# Reading a Nanobody Interface, One Candidate at a Time

Our target was a DUF2384 domain-containing protein from Variovorax, possibly shown here as a single domain. The binder was a nanobody, numbered sequentially along its chain.

Target sequence: MDQAPTQRPLHDPAGQGTADHRRLAQQLCDVVDGREILSPAKFIEMVGMDLDSFASNAHVHRSTVIRAPGAESIQSHIRTSLQVLAAVTTVSGGALKSAVFWYRNEPLAPFNYKTAESLVAEGRAADVLNLLESYQAGFVG

Starting nanobody: QVQLVESGGGLVQPGRSLRLSCAASGYNIGLFSVAWYRQAPGKQRELVASISGGGRTNYADSVKGRFTISRDNGKNTVYLQMNSLKPEDTAVYYCNVNGGDYWGQGTQVTVSS

A model of the two together, with the target as the first chain:
């Protein structure tokens, strides 16, 4: 059942990515034990990663991903990853496929050429989102 | 709709220079790595040069010191400056953004006496 556009806080610091974040989240929706969750299996497929990499990035054992996909650590990791992916699509005007490639592969000079994926896994998604805001402020390099 | 348009190719004598441009529309390429590839008749397409969103460059050994890749994000454009051209540089040159399926139509470079 769809709610008014304000089901979540009206304004995310990234602001411009909120609608895209919802659409990505809807693609990952699954029902497990009568509860809606963001599916790790669908996220893995969307990003083109494997289970071991996902588990490592989310700081859980692979067995936790299989047996408890609704665990908050897993759900929080997917949510923050989607925030970054949505922000990339907003800033670039590009497709999800382009955002996924950037997320996994683009070396980010301000962060010693780490990827966005690596930074999110380190708990530094906010740093990636701040970088993306600077692109919206007019200039990128 | 994303479009990439290469330009600047032509027929030149060995030792001369050309500057290729890859102009993007419908897509802000400033975040993304952009690469130039080339394909000569009967050969596989090969990477020539790439530039990251942050400006880090990489070059094929065959073009190091002769070619320079650069970007102007204000014009949403990437350039390939090709100096000291050789007959073996003859190919169709393509730009590619971010490893996605965005490719230009290509621009012909022919180097011959």
């Amino acid at each position: 059942m769809d709610q008014a556009p304000t089901q979540r806080p009206l304004h995310d610091p990234a602001g411009q990515g909120t609608a895209d974040h919802r659409r990505l989240a809807q693609q990952l929706c699954d029902v497990v034990d009568g509860r809606e969750i963001l599916s790790p299996a669908k996220f893995i497929e969307m990003v083109g990663m494997d289970l071991d990499s996902f588990a490592s990035n989310a700081h859980v054992h692979r067995s936790t991903v299989i047996r408890a996909p609704g665990a908050e650590s897993i759900q929080s990791h997917i949510r923050t990853s989607l925030q970054v992916l949505a922000a990339v699509t907003t800033v670039s005007g590009g497709a999800l496929k382009s955002a996924v490639f950037w997320y996994r592969n683009e070396p980010l000079a301000p962060f010693n050429y780490k990827t966005a994926e690596s930074l999110v896994a380190e708990g530094r998604a906010a740093d990636v989102l701040n970088l993306l805001e600077s692109y919206q402020a007019g200039f990128v390099g | 709709q994303v479009q990439l348009v290469e330009s600047g190719g032509g027929l030149v004598q060995p030792g001369r220079s050309l500057r290729l441009s890859c102009a993007a529309s419908g897509y802000n390429i400033g975040l993304f790595s952009v690469a130039w590839y080339r394909q000569a008749p009967g050969k596989q397409r090969e990477l020539v040069a790439s530039i990251s969103g942050g400006g880090r460059t990489n070059y094929a050994d065959s073009v190091k010191g002769r070619f320079t890749i650069s970007r102007d994000n204000g014009k949403n454009t990437v350039y390939l400056q090709m100096n000291s051209l050789k007959p073996e540089d003859t190919a169709v040159y393509y730009c590619n953004v971010n490893g996605g399926d965005y490719w230009g139509q290509g621009t012909q470079v022919t180097v011959s006496s």

Every structure and every binding outcome in this talk was computed from modelled complexes, not measured. Whether any of these designs really binds is unknown.

The site combined helices and loops. Its greasy part included the target's Val88, Val91, Trp102, Leu132 and Tyr135; nearby lay Ser92, Lys97, Ser98 and Phe101. A loop carried Glu106, Pro107 and Ala109, with Tyr113 beyond.

In the starting model, three binder loops did the work. In the first, Tyr27, Asn28, Leu31 and Phe32 lay against the helices, while Ser33 hydrogen-bonded to Glu106. In the second, Gly53 reached Glu106 through its backbone and Arg56 lay on Tyr113. In the third, Asn98 met Ser98 and Phe101.

Each candidate below carried mutations made on the working design, meaning the best one so far.

## Candidate 1: G30L + G54M

Both mutations gave a side chain to a glycine. Gly30, in the first loop, only brushed the target's Tyr135; Gly54, in the second, only brushed Glu106.

The modelled interaction got much weaker, so the starting design remained the working design. The new side chains did find partners: Leu30 rested on Tyr135, and Met54 reached Ala109, Pro110, Leu131 and Tyr135. More contact was not enough. Perhaps the added bulk cost more than it gained, though the contacts alone don't show that.

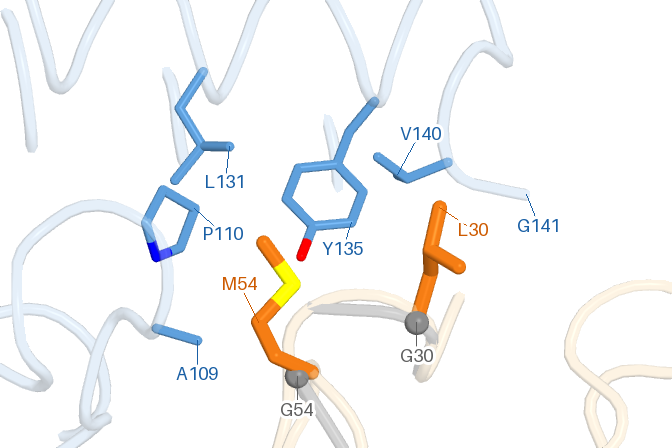
G30L + G54M in close-up, with the old side chains gray, the new ones orange and target residues including Ala109, Pro110, Leu131 and Tyr135 blue. These views use one predicted model apiece and draw its polar contacts as dashes; a bond that most other predictions lack is treated as absent in the text.

## Candidate 2: L31Y + G55L

Leu31 sat in the greasy part of the site, against Val91, Trp102, Leu132 and Tyr135, and its backbone hydrogen-bonded to Trp102. Gly55 had no steady contact with the target.

This pair was predicted to bind far worse, and the working design stood. The model could not place the variant reliably, so there are no new contacts to read. One plausible factor is that tyrosine brought a larger, partly polar side chain to a spot that had held a compact, greasy one.

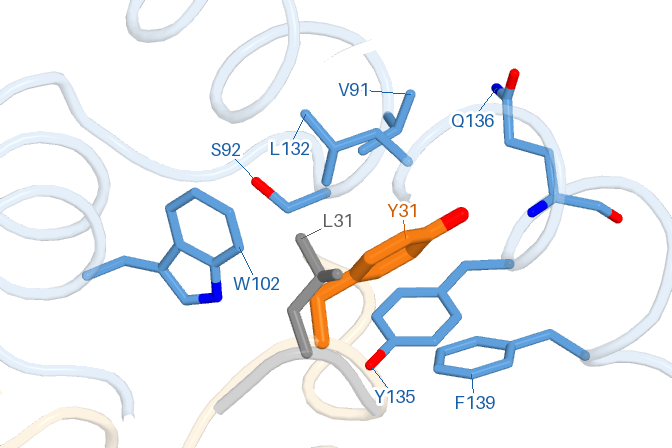
L31Y in close-up, with Val91, Trp102, Leu132 and Tyr135 among the target residues drawn.

## Candidate 3: R56A + Y102L

Arg56 lay across the target's Tyr113. Tyr102, in the third loop, made light contact with Ala95 and Ser98.

The calculation disfavored the pair, and the working design was kept. Neither Ala56 nor Leu102 held a steady contact with the target. Losing touch at both positions probably contributed, but the two effects cannot be separated.

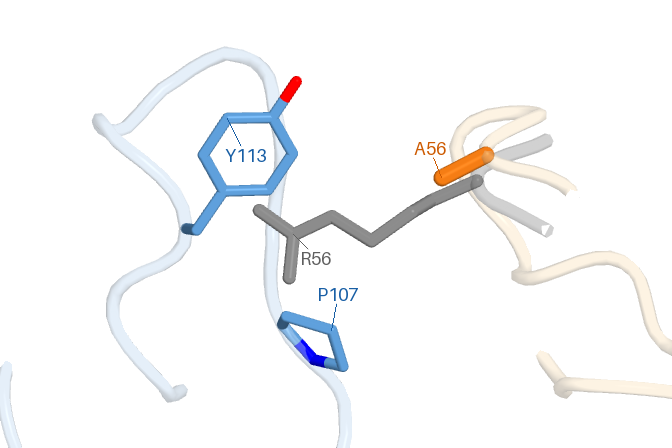
R56A in close-up, with the target's Pro107 and Tyr113.

## Candidate 4: Y27R + D101N

Tyr27 rested on Ser92 and Gly94 and hydrogen-bonded to Ser98. Asp101, in the third loop, came just within reach of Lys97.

The combination was predicted to be very harmful; nothing was carried forward. No dependable placement emerged. Arginine replaced an aromatic ring with a flexible, charged chain, while asparagine removed a negative charge near a positive lysine. Either change could have hurt.

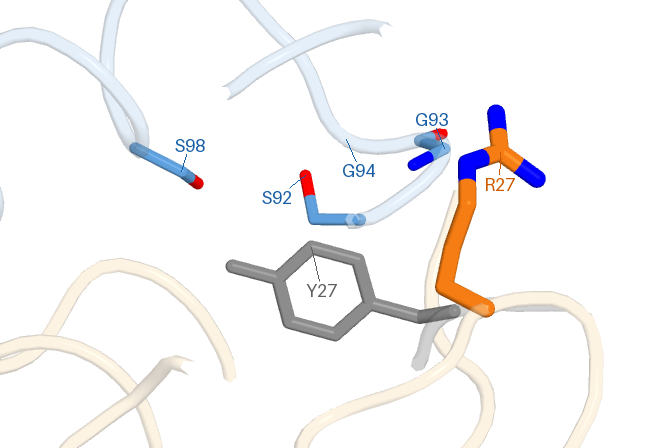
Y27R laid onto the earlier design's pose, near the target's Ser92, Gly93, Gly94 and Ser98.

## Candidate 5: G30L + Y102N

Here G30L returned with a different partner. Gly30 still only brushed Tyr135, and Tyr102 still touched Ala95 and Ser98 lightly.

Again the modelled interaction weakened greatly, leaving the working design unchanged. This time even Leu30 had no trustworthy position. Asparagine also lacked the aromatic ring of Tyr102, but the model gives no firm basis for dividing the blame.

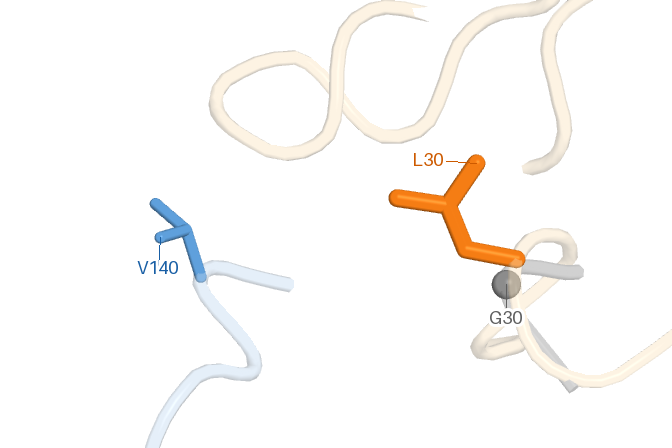
G30L in close-up, with the target's Val140.

## Candidate 6: R56I + G99M

Arg56 was the residue resting on Tyr113. Gly99, near the tip of the third loop, lightly touched Phe101.

The pair was strongly disfavored by the calculation and was dropped. The model was unsure where the variant sat. Methionine put a long side chain where glycine had none, which may have crowded the loop; the part played by Ile56 remains open.

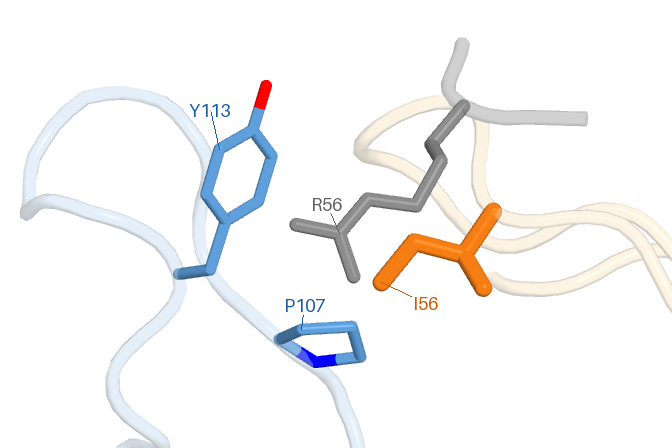
R56I in close-up, with the target's Pro107 and Tyr113.

## Candidate 7: L31P + G99I

Leu31 again faced Val91, Trp102, Leu132 and Tyr135, with its backbone bonded to Trp102. Gly99 again grazed Phe101.

Predicted binding was far worse, and the working design survived intact. No reliable interface could be read from the model. Proline's ring stiffens the backbone, a likely poor match for a position that used its backbone to hold the target. Isoleucine at 99 may have added to the trouble.

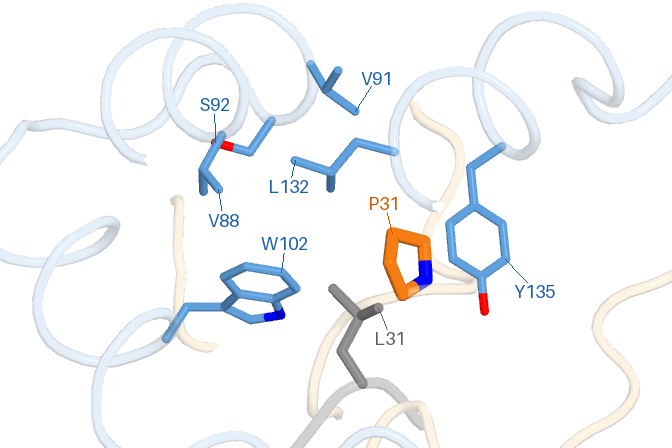
L31P in close-up, with Val91, Trp102, Leu132 and Tyr135 among the target residues drawn.

## Candidate 8: Y27T + R56V

This candidate shortened two contact residues: Tyr27, which met Ser92, Gly94 and Ser98, and Arg56, which lay on Tyr113.

The pair was predicted to be harmful, so the working design stayed. Thr27 kept only a light touch on Ser92, and Val56 only brushed Ala109 and Tyr113. The whole binder shifted: Leu31 gained Ser92 but lost Leu132, Asn73 reached Phe139, and Asn98 lost its hydrogen bond to the backbone of Ser98. The smaller side chains probably anchored the nanobody less well.

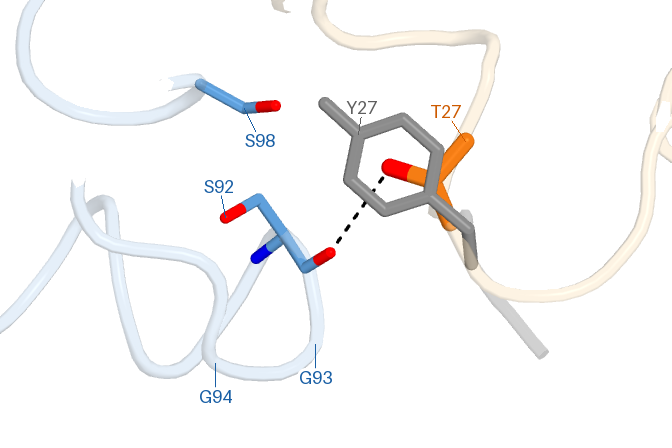
Y27T in close-up, with the target's Ser92, Gly93, Gly94 and Ser98.

## Candidate 9: F32L + Y102F

Phe32 lay against Val88, Ser92 and Trp102. Tyr102 had its usual light contact with Ala95 and Ser98.

The modelled interaction became much weaker, and both mutations were discarded. Neither new residue could be placed with confidence. Leucine is greasy but not aromatic, so it may have been a poor stand-in beside Trp102. Y102F removed only a hydroxyl, yet its own effect was not isolated.

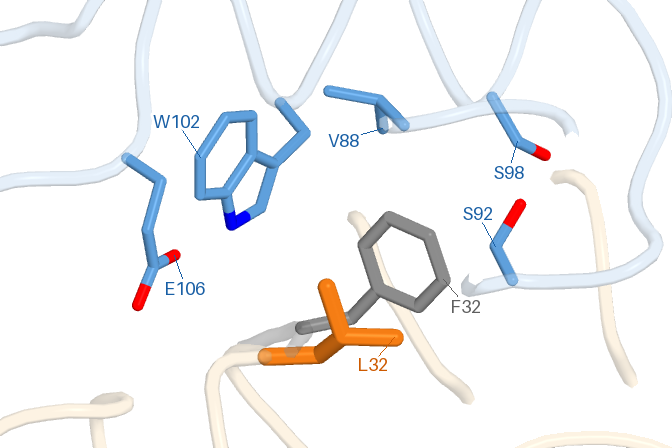
F32L in close-up, with Val88, Ser92, Ser98, Trp102 and Glu106 of the target.

## Candidate 10: L31I + G53S

Leu31 held its greasy position against Val91, Trp102, Leu132 and Tyr135. Gly53 offered Glu106 a backbone hydrogen bond and no side chain.

This pair was predicted to bind better and became the new working design. Ile31 kept its backbone bond to Trp102 and its contacts with Trp102, Leu132 and Tyr135, though Val91 dropped out. Ser53 kept the backbone bond to Glu106 and added a side-chain hydrogen bond and closer packing. That small polar group probably suited the charged glutamate, but the gain belongs to the pair.

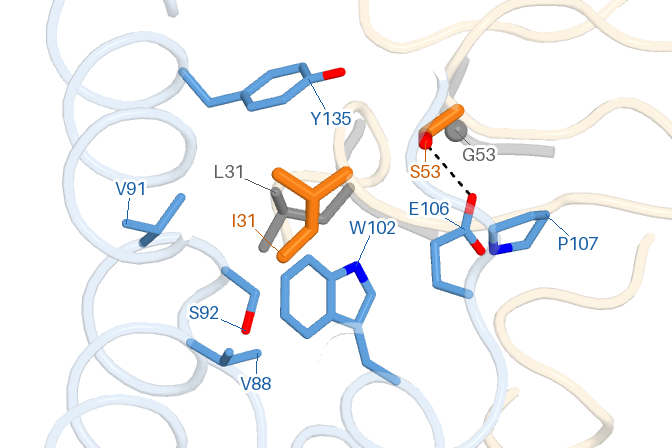
L31I + G53S in close-up, with Val91, Trp102, Glu106 and Tyr135 among the target residues drawn.

## Candidate 11: S53G + R56I

S53G undid one of the mutations just adopted, removing the side chain that bonded to Glu106. R56I again replaced the arginine on Tyr113.

The calculation disfavored this candidate, so Ser53 and Arg56 stayed. Gly53 kept only its backbone bond to Glu106, while Ile56 still rested on Tyr113. Asp101 formed a salt bridge with Lys97 but gave up its contacts with Ser98, and Ile31 lost Leu132. Losing the serine's polar contact is a reasonable partial explanation, with R56I a possible accomplice.

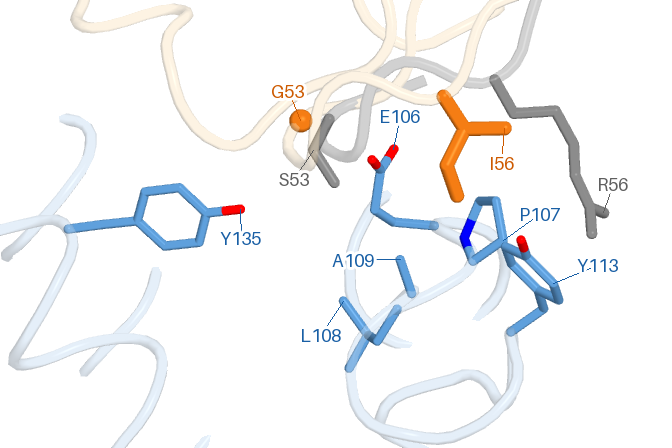
S53G + R56I in close-up, with Glu106, Pro107, Tyr113 and Tyr135 among the target residues drawn.

## Candidate 12: F32Y + G99L

In the current model Phe32 rested on Ser92 and Trp102, and Gly99 just touched Phe101.

The outcome was a much weaker modelled interaction, and the working design held. Tyr32 hydrogen-bonded to the backbone of Ser98 and kept Trp102, but lost Ser92. Leu99 moved onto Ser98. Meanwhile, Asn98 and Asp101 lost their hydrogen bonds to Ser98, and Ile31 lost Leu132. The new residues seem to have displaced existing contacts.

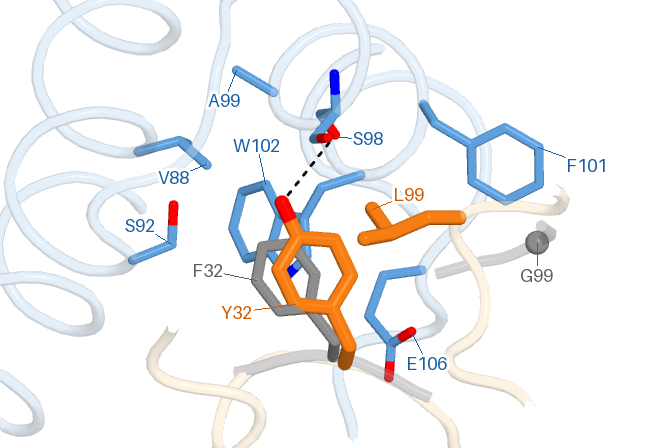
F32Y + G99L in close-up, with Ser92, Ser98, Phe101 and Trp102 among the target residues drawn.

## Candidate 13: N28I + G100S

Asn28 paired backbone to backbone with Ser92 and lay against Ser92 and Phe139. Gly100 had no steady contact.

The pair was favored by the calculation and joined the working design. Ile28 switched its backbone pairing to Val91 and spread over Val91, Tyr135, Gln136 and Phe139. Ser100 merely grazed Ser98. Phe32 gained Ser98, and Asp101 exchanged its Ser98 contacts for a salt bridge with Lys97, while Asn98 lost its bond there. A greasy side chain probably suited the largely greasy surroundings of position 28.

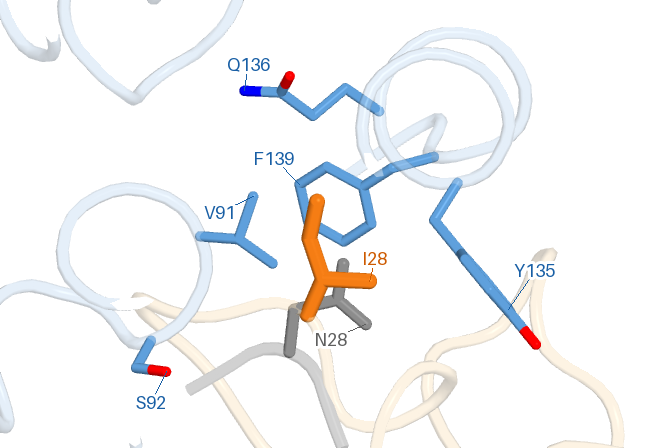
N28I in close-up, with the target's Val91, Ser92, Tyr135, Gln136 and Phe139.

## Candidate 14: S52G + G99E

Ser52, in the second loop, lightly touched Glu106. Gly99 did the same to Phe101.

Together the mutations were predicted to be very harmful, and neither was kept. Gly52 still brushed Glu106, and Glu99 settled on Phe101. Asn98 regained its bond to the backbone of Ser98 but lost Phe101, and Phe32 lost Ser98. These mixed changes do not explain so large a drop.

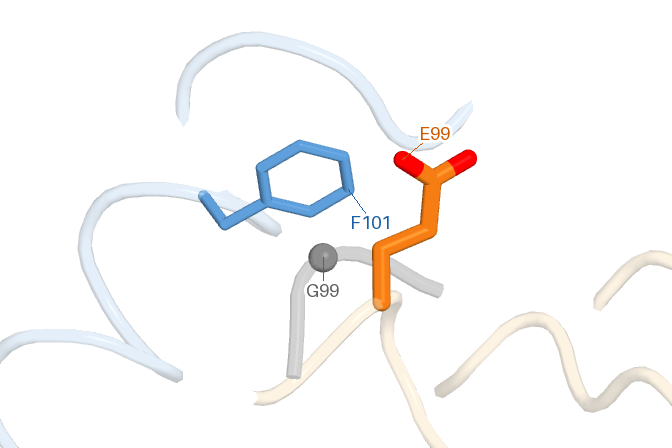
G99E in close-up, with the target's Phe101.

## Candidate 15: S33Q + G99K

Ser33 held Glu106 with both backbone and side-chain hydrogen bonds. Gly99 still only brushed Phe101.

Predicted binding was far worse; the working design was untouched. Gln33 kept the backbone bond but lost the side-chain one. Lys99 lay on Phe101, Asn98 bonded to the backbone of Ser98, and Phe32 lost Ser98. Glutamine is polar too, so its greater size may have been the problem.

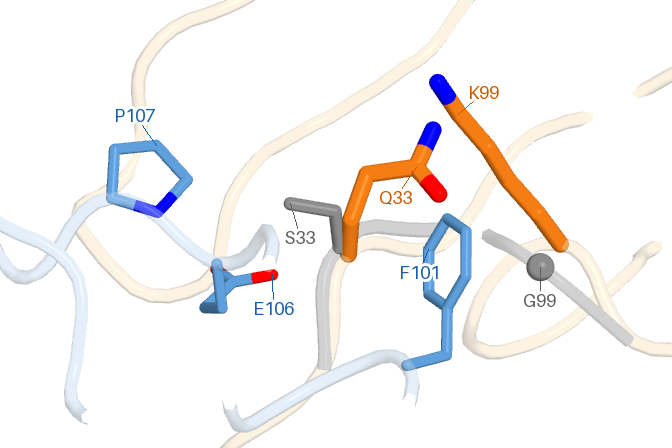
S33Q + G99K in close-up, with the target's Phe101, Glu106 and Pro107.

## Candidate 16: G26N + F32L

Gly26, at the start of the first loop, brushed Leu10 and Gly93 of the target. Phe32 now rested on Ser92, Ser98 and Trp102.

The modelled interaction weakened severely, and the candidate was set aside. The prediction gave no placement worth interpreting. Losing Phe32's aromatic ring may again have mattered, but G26N clouds the comparison.

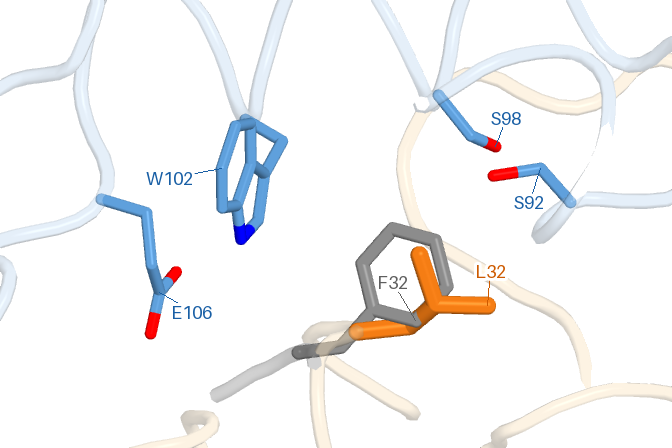
F32L in close-up, with the target's Ser92, Ser98, Trp102 and Glu106.

## Candidate 17: F32W + S52D

This time Phe32, against Ser92, Ser98 and Trp102, became a larger aromatic residue. Ser52, near Glu106, became negatively charged.

The calculation strongly disfavored the pair, so both original residues remained. Trp32 kept Ser98 and Trp102 but lost Ser92. Asp52 grazed Glu106, Pro107 and Tyr113. Placing one negative charge beside another was probably unfavorable, though tryptophan's size may also have counted.

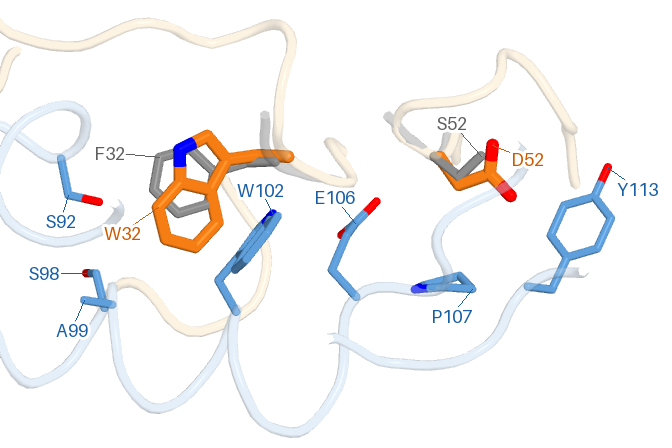
F32W + S52D in close-up, with Ser92, Ser98, Trp102, Glu106 and Pro107 among the target residues drawn.

## Candidate 18: S52T + N58D

Ser52 still had only its light touch on Glu106. Asn58, also in the second loop, had no steady contact.

This pair was predicted to bind better and was carried into the working design. Thr52 now rested on Pro107; Asp58 still touched nothing steadily. Threonine's extra methyl group probably helped it meet the proline. The contacts offer no account of what N58D contributed.

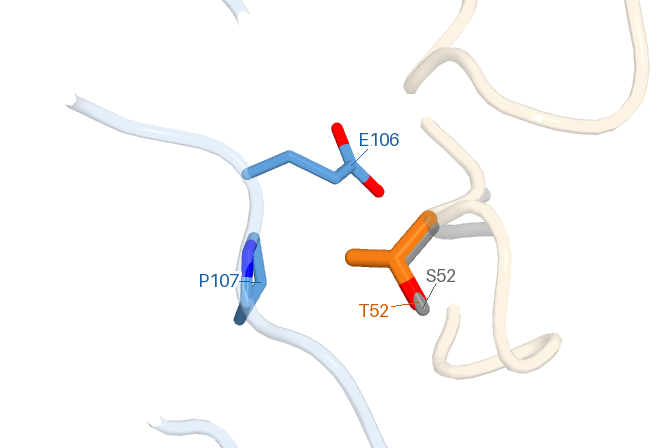
S52T in close-up, with the target's Glu106 and Pro107.

## The design we ended with

That last working design was the best overall, and its predicted binding was far better than the start's. It carried N28I, L31I, S52T, G53S, N58D and G100S, and the model was confident in its interface.

Final nanobody: QVQLVESGGGLVQPGRSLRLSCAASGYIIGIFSVAWYRQAPGKQRELVASITSGGRTDYADSVKGRFTISRDNGKNTVYLQMNSLKPEDTAVYYCNVNGSDYWGQGTQVTVSS

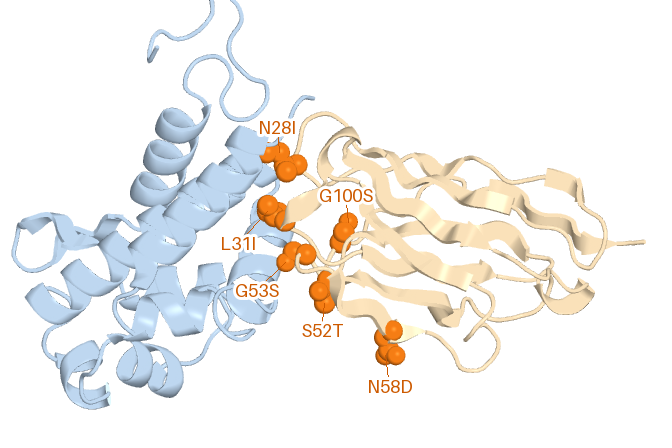
The whole final complex, with the target pale blue, the binder pale orange and the side chains that differ from the start shown as orange spheres.

## What this target wants from a binder

The predictions favor a greasy first loop against the helices. Isoleucine at 28 and 31 belonged to improved pairs; tyrosine and proline at 31 appeared in much weaker ones. Keep Phe32: leucine, tyrosine and tryptophan all accompanied large losses. Keep Tyr27 as well, since arginine and threonine both came with weaker predictions.

Around Glu106, small polar side chains look best. Ser33 and Ser53 both hydrogen-bonded to it, and threonine at 52 added contact with Pro107. Avoid aspartate at 52, where it would sit near that glutamate.

Arg56 is worth retaining, because alanine, isoleucine and valine all appeared in weaker candidates, even when contact with Tyr113 survived. Asp101 offers a negative partner for Lys97, but that salt bridge also appeared in a weaker candidate, so it guarantees nothing.

Finally, leave Gly99 alone. Greasy, negative and positive replacements all came with large predicted losses. Leucine at 30 fared just as badly twice. Because mutations always came in pairs, these are strong hints rather than isolated proofs. The broader lesson is that a new contact helps only if the rest of the interface can keep its hold.